# Minibinder mutations against a cyanobacterial anti-sigma factor antagonist

Target, an anti-sigma factor antagonist from Cyanobacteriota: MPGFDKVSPLRIDREIGQHCQIFRLSGIFDVFSVPTFCRVLEKSVEENPRNSILDFTDVDLIDSSSFGVLVDLCKKIQKNGGTLQIVGSPRVARVIQCLRLEQFLSLQPSVDAALRNLEKS

Starting binder: SFWLKMAELMVGLANNPEAYDELKKLLEEFAKNFPGYDPKLIKKLIEAAEKKDLAAVRKEHAKVFPPQ

The two are predicted to dock like this:
């Protein structure tokens, strides 16, 4: 329900694969996008508690409060027996490292790498 | 979670005057639980919420939680 997303052009495209769900994000991921993002992801996880890949490659901006949401989401997915992997640009990767979030977020250089990582487990 | 609750309040400020008081309370609790943030910036954000000034709250929020 994007009726109140007046301040954020975040776009989420969902793709369901054989063993995972891939969410391709684009635009700006900030505090105003968070409720819409959480609603989409929580519904998807409840219906299909599978391995999830968030592809941030086309995300232009992400604010620091949004990373807190990602950590919370990762913990929730893990509690339900699933996994969450983040695919990002080198810039997103550097921000995760600067914020010291590698211990909470599984970062991958590409969707293909994330898919290969699922095969190892 | 703190992050989702804060985001819901921030989105709701335009249509829900009581969200300002709830945001203030959440930010006061946030300051206690997340000491790595600049207390002067958090204070200004709390002051903007006390004034129920939407533009000021949005401006000060972006200073505490800047784009990356």
């Amino acid at each position: 329900m994007p009726g109140f997303d007046k301040v954020s052009p975040l776009r989420i495209d969902r793709e369901i694969g054989q063993h995972c769900q891939i969410f391709r994000l684009s635009g700006i991921f900030d505090v105003f996008s968070v409720p819409t993002f959480c609603r989409v992801l929580e519904k998807s996880v409840e219906e299909n508690p599978r391995n999830s890949i968030l592809d941030f490659t086309d995300v232009d901006l992400i604010d620091s409060s949004s990373f807190g949401v990602l950590v919370d989401l990762c913990k929730k997915i893990q509690k339900n027996g699933g996994t969450l992997q983040i695919v990002g640009s080198p810039r997103v990767a550097r921000v995760i490292q600067c914020l010291r979030l590698e211990q909470f977020l599984s970062l991958q250089p590409s969707v293909d790498a994330a898919l290969r990582n699922l095969e190892k487990s | 979670s703190f992050w989702l609750k804060m985001a819901e309040l921030m989105v709701g400020l335009a249509n829900n005057p009581e969200a300002y008081d709830e945001l203030k309370k959440l930010l006061e609790e946030f300051a206690k639980n997340f000491p790595g943030y600049d207390p002067k910036l958090i204070k200004k954000l709390i002051e903007a919420a006390e004034k129920k000034d939407l533009a000021a709250v949005r401006k000060e929020h972006a200073k505490v939680f800047p784009p990356q």

All structures and outcomes below are predictions, with no affinity measurements behind them.

## Design 1

With p.Arg58His and p.Gln68Phe, the binder ranked far higher than the starting sequence and became the working design. His58, in helix 4, packed on target Phe32 as arginine had. At the C-terminus, Phe68 retained glutamine's backbone hydrogen bonds to target Ile62 and Arg91 and its Val95 contact, while adding target Asp63, Ser64, Phe67 and Leu99. The ring plausibly suited this partly hydrophobic patch, although neither mutation was tested alone.

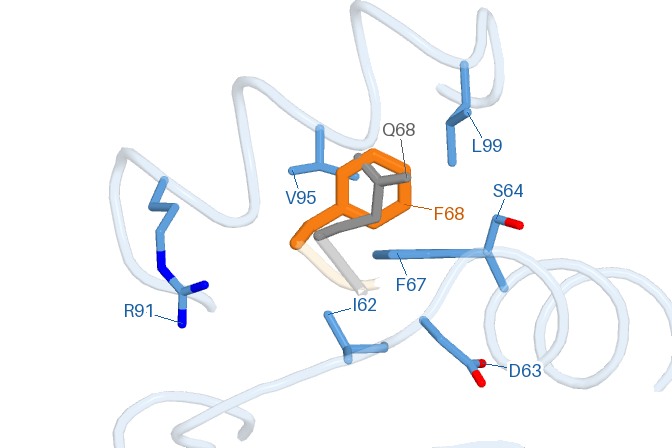
Binder p.Gln68Phe beside target Ile62, Phe67, Val95 and Leu99, with the old side chain gray, the new one orange and target residues blue. Here and below, any dashes link polar atoms that lie close in one sampled model; a bond that most other predictions lack is treated as absent in the text.

## Design 2

The pair p.Leu4Met and p.Val64Ile came out far behind the working design and was dropped. In helix 1, Met4 added target Pro35 to leucine's Cys38 contact, but binder Ala7 lost its packing on target Val34. Ile64, like valine, only grazed target Ser64. A shift of helix 1 may have contributed.

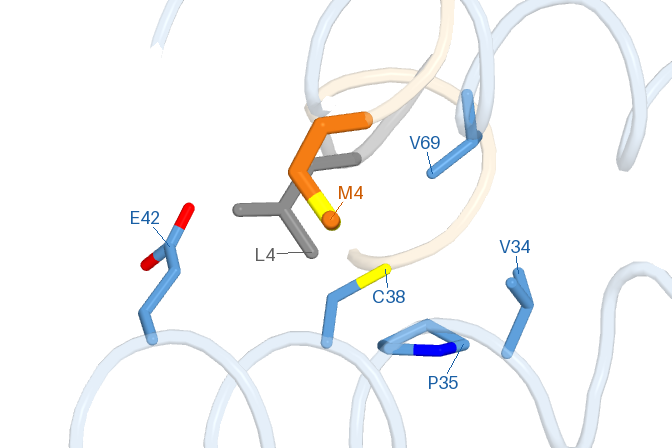
Binder p.Leu4Met with target Val34, Pro35 and Cys38.

## Design 3

On its own, p.Glu8Val ranked far lower. Both side chains lay against target Pro35, so the contacts offered no explanation. Valine's β-branch may have been unfavorable within helix 1, and Glu8 stayed.

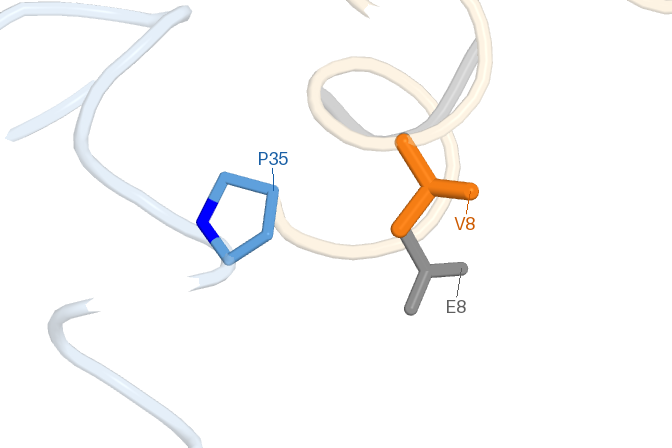
Binder p.Glu8Val with target Pro35.

## Design 4

Combining p.His61Ile and p.Val64Leu in helix 4 put the binder far behind in the prediction. His61 had rested on target Val31, and Val64 had brushed target Ser64. The mutant could not be placed reliably on the target, leaving its contacts unknown, and both mutations were discarded.

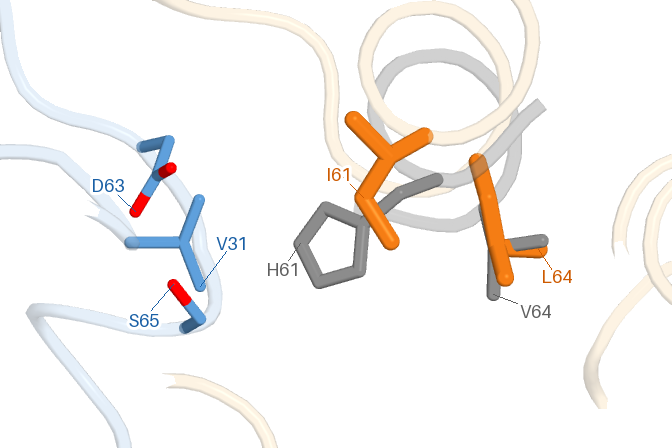
Binder p.His61Ile and p.Val64Leu with target Val31, Asp63 and Ser65.

## Design 5

The design carrying p.Leu4Phe and p.Phe65Val ranked far lower and was set aside. It enlarged the side chain facing target Cys38 and shrank the loop residue covering target Ser65. Either could have spoiled the fit, but the modelled complex was too uncertain to say.

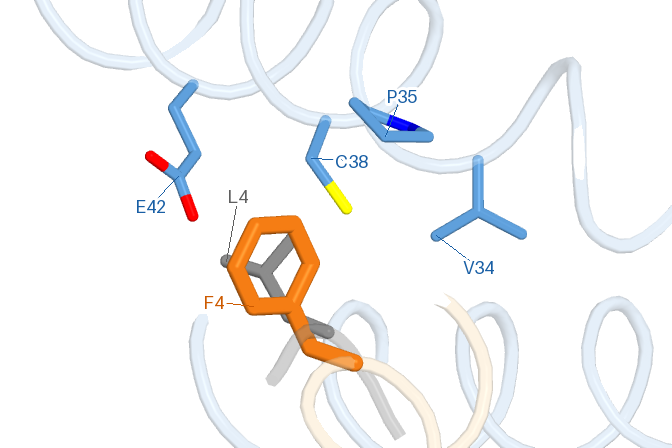
Binder p.Leu4Phe with target Val34, Pro35 and Cys38.

## Design 6

Together, p.Ser1Val and p.Pro66Ser came out far behind, and neither was kept. Ser1 had hydrogen-bonded to target Asp72, which a valine side chain cannot do, and Pro66 had shared a backbone hydrogen bond with target Ser64. No dependable binding geometry emerged to distinguish their effects.

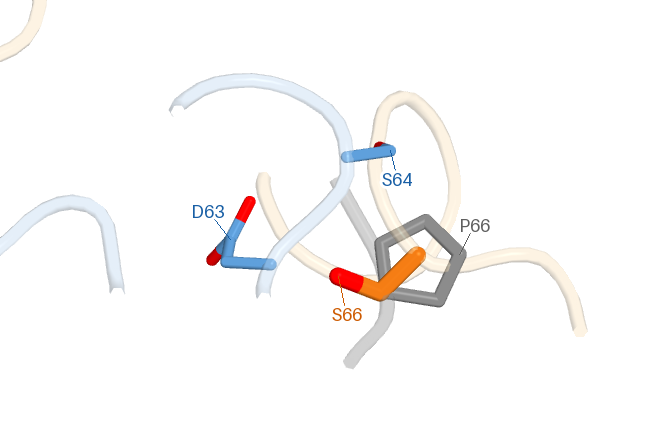
Binder p.Pro66Ser with target Asp63 and Ser64.

## Design 7

The helix 1 mutation p.Met10Phe ranked far below the working design. Methionine had touched both Val31 and Phe32 of the target, whereas phenylalanine touched only Val31. A flexible chain probably fitted this hydrophobic pair better than a rigid ring, and Met10 was retained.

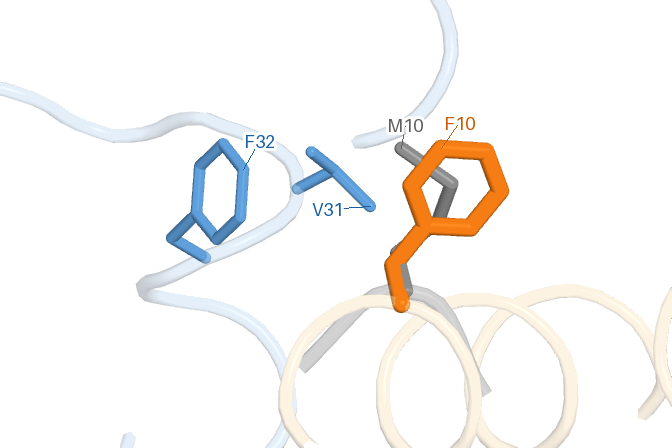
Binder p.Met10Phe with target Val31 and Phe32.

## Design 8

With p.Phe68Met, the ranking was essentially unchanged. Methionine reproduced phenylalanine's backbone hydrogen bonds and all its packing, including target Phe67, Val95 and Leu99. This suggested that hydrophobic reach mattered more than aromaticity. The working design kept Phe68.

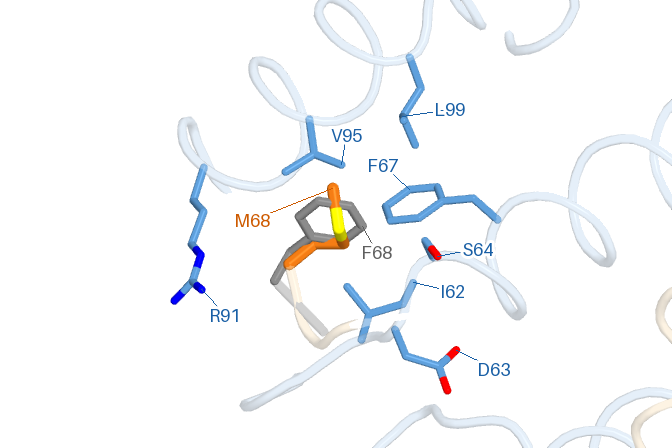
Binder p.Phe68Met with target Phe67, Val95 and Leu99.

## Design 9

Introducing p.Pro66Ala left the binder behind in the prediction. The backbone hydrogen bond to target Ser64 disappeared, and alanine made only glancing contact with target Asp63 and Ser64. Losing that anchor for the C-terminal loop was a likely cause, and the mutation was dropped.

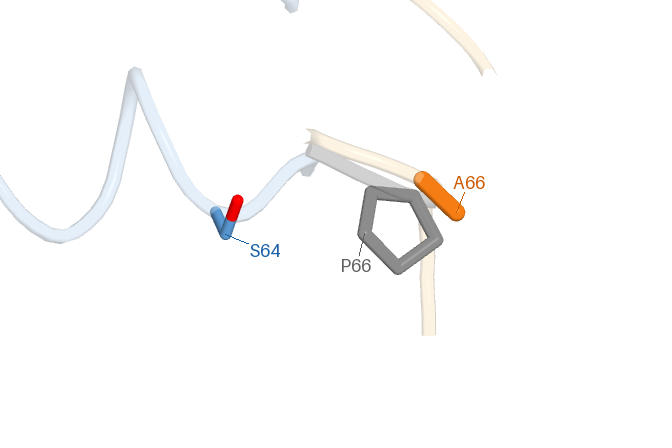
Binder p.Pro66Ala with target Ser64.

## Design 10

The combination of p.Glu8Asp and p.Phe65Tyr ranked far lower and was not adopted. It shortened the side chain on target Pro35 and added a hydroxyl to the ring on target Ser65. The binder's position was poorly defined, so its new contacts could not be read.

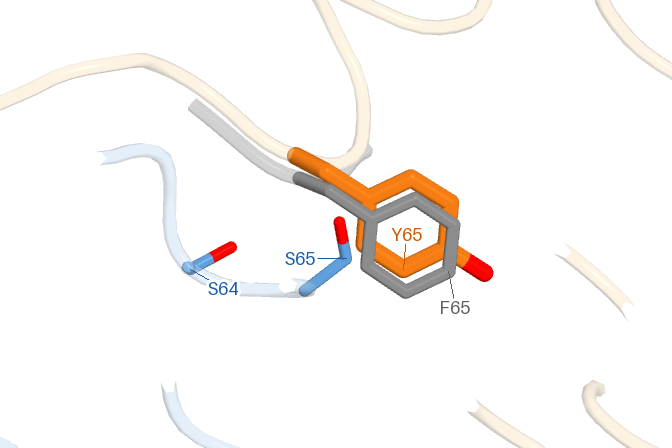
Binder p.Phe65Tyr with target Ser64 and Ser65.

## Design 11

The mutation p.Pro66Arg came out about level with the working design, which kept Pro66. Unlike alanine, arginine preserved the backbone hydrogen bond to target Ser64. That bond therefore appeared to matter more than the proline ring itself.

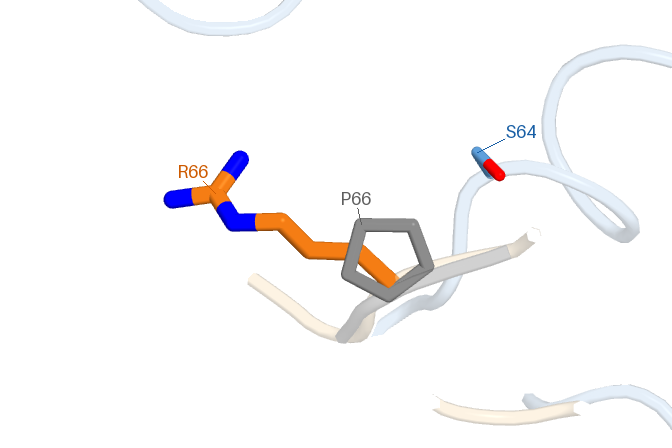
Binder p.Pro66Arg with target Ser64.

## Design 12

Pairing p.Asn15Phe with p.Phe68Trp ranked far lower, and neither went forward. Asn15, in helix 1, had lacked a stable target contact, while Phe68 had sat against target Phe67, Val95 and Leu99. Tryptophan may have been too bulky there, but no trustworthy complex was obtained and Phe15 could also have been responsible.

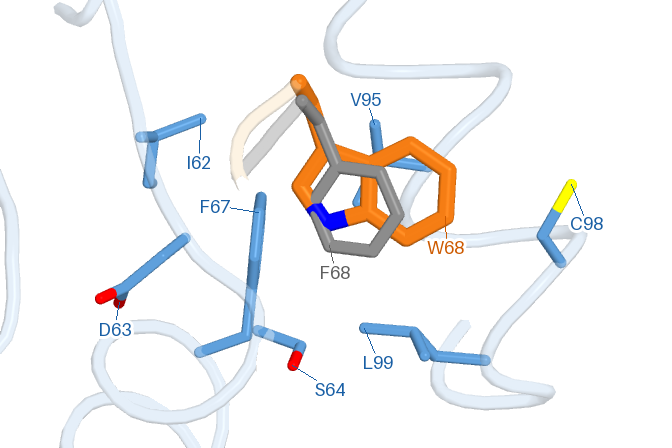
Binder p.Phe68Trp with target Phe67, Val95, Cys98 and Leu99.

## Design 13

With p.Leu4Trp and p.Phe68Leu, the binder came out far behind, so both were discarded. Trp4 still met target Cys38, but binder Ala7 lost target Val31. Leu68 kept the backbone hydrogen bonds yet no longer reached target Leu99. Crowding along helix 1, a shorter terminal side chain or both could have explained the decline.

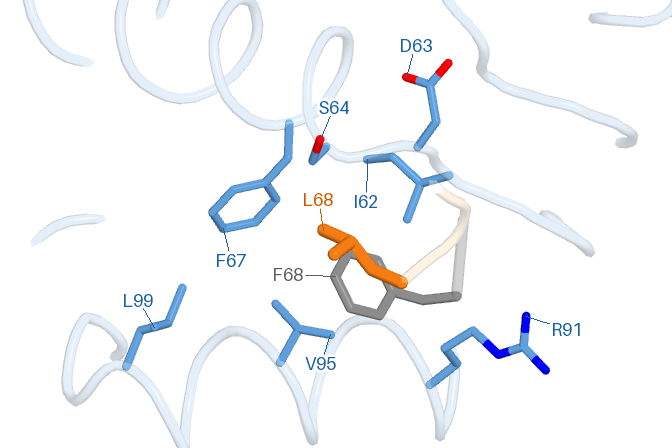
Binder p.Phe68Leu with target Phe67, Val95 and Leu99.

## Design 14

The single mutation p.Phe65Ser ranked far lower. Serine traded the ring's packing on target Ser65 for hydrogen bonds to target Asp63 and Ser65 and to the backbone of target Ser64 and Ser65. These bonds, which must compete with water, apparently could not replace the surface covered by Phe65, which was retained.

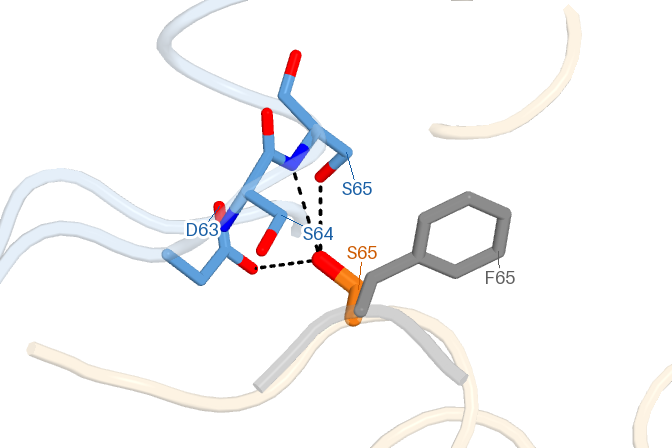
Binder p.Phe65Ser with target Asp63, Ser64 and Ser65.

## Design 15

Tested alone, p.Glu8Asp came out behind and was not kept. The shorter side chain scarcely reached target Pro35. Like valine, aspartate favors helices less than glutamate, which might account for both results. The larger drop in design 10 suggested that p.Phe65Tyr had added a cost of its own.

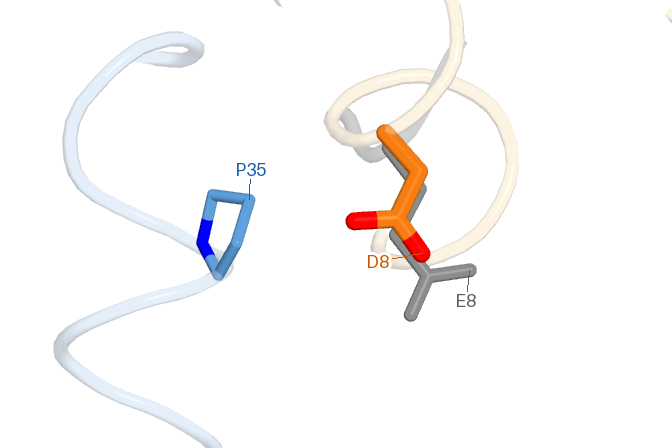
Binder p.Glu8Asp with target Pro35.

## Design 16

The loop mutation p.Pro67Gln ranked higher and was taken into the working design. Proline had packed on target Leu61, whereas glutamine hydrogen-bonded to target Asp30 and lay against Asp63. Its amide plausibly suited these acidic neighbors. Elsewhere, binder Val11 gained packing on target Asp5 and a backbone hydrogen bond with Lys6, and binder His58 also reached target Lys6.

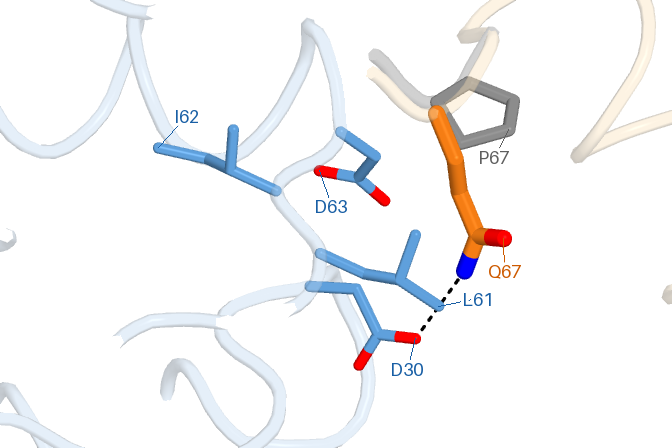
Binder p.Pro67Gln with target Asp30, Leu61, Ile62 and Asp63.

## Final design and target preferences

Design 16, carrying p.Arg58His, p.Pro67Gln and p.Gln68Phe, was the best overall and ranked far higher than the starting binder, with a confidently modelled interface.

Final binder: SFWLKMAELMVGLANNPEAYDELKKLLEEFAKNFPGYDPKLIKKLIEAAEKKDLAAVHKEHAKVFPQF

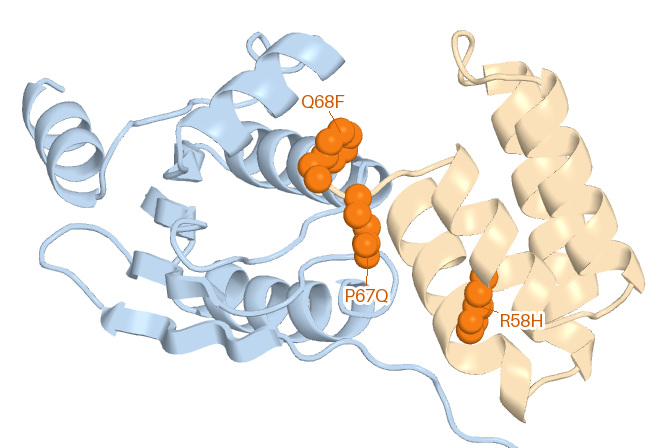
The final complex, with the target pale blue, the binder pale orange and side chains differing from the start as orange spheres.

The predictions favored a closely fitted hydrophobic face on binder helix 1. Trp3 covered target Ser65, Gly68 and Val69, Leu4 met Cys38, and Ala7, Met10 and Val11 shared target Val31, Phe32, Val34 and Pro35. Binder Ser1 hydrogen-bonded to target Asp72, while His58 and His61 rested on target Phe32 and Val31, respectively. Glutamate was preferred at binder position 8, although it was not among the final contacts.

In the binder's C-terminal loop, the predictions favored phenylalanine at 65, proline or arginine at 66 with a backbone bond to target Ser64, and glutamine at 67 facing target Asp30. Position 68 suited phenylalanine or methionine, packed against target Val95 and held by backbone bonds to Ile62 and Arg91.

Single mutations argued against valine or aspartate at binder position 8, phenylalanine at 10, serine at 65 and alanine at 66. Replacements at 1, 4, 15, 61 and 64, and leucine or tryptophan at 68, ranked lower only as parts of pairs, so their individual costs remained uncertain.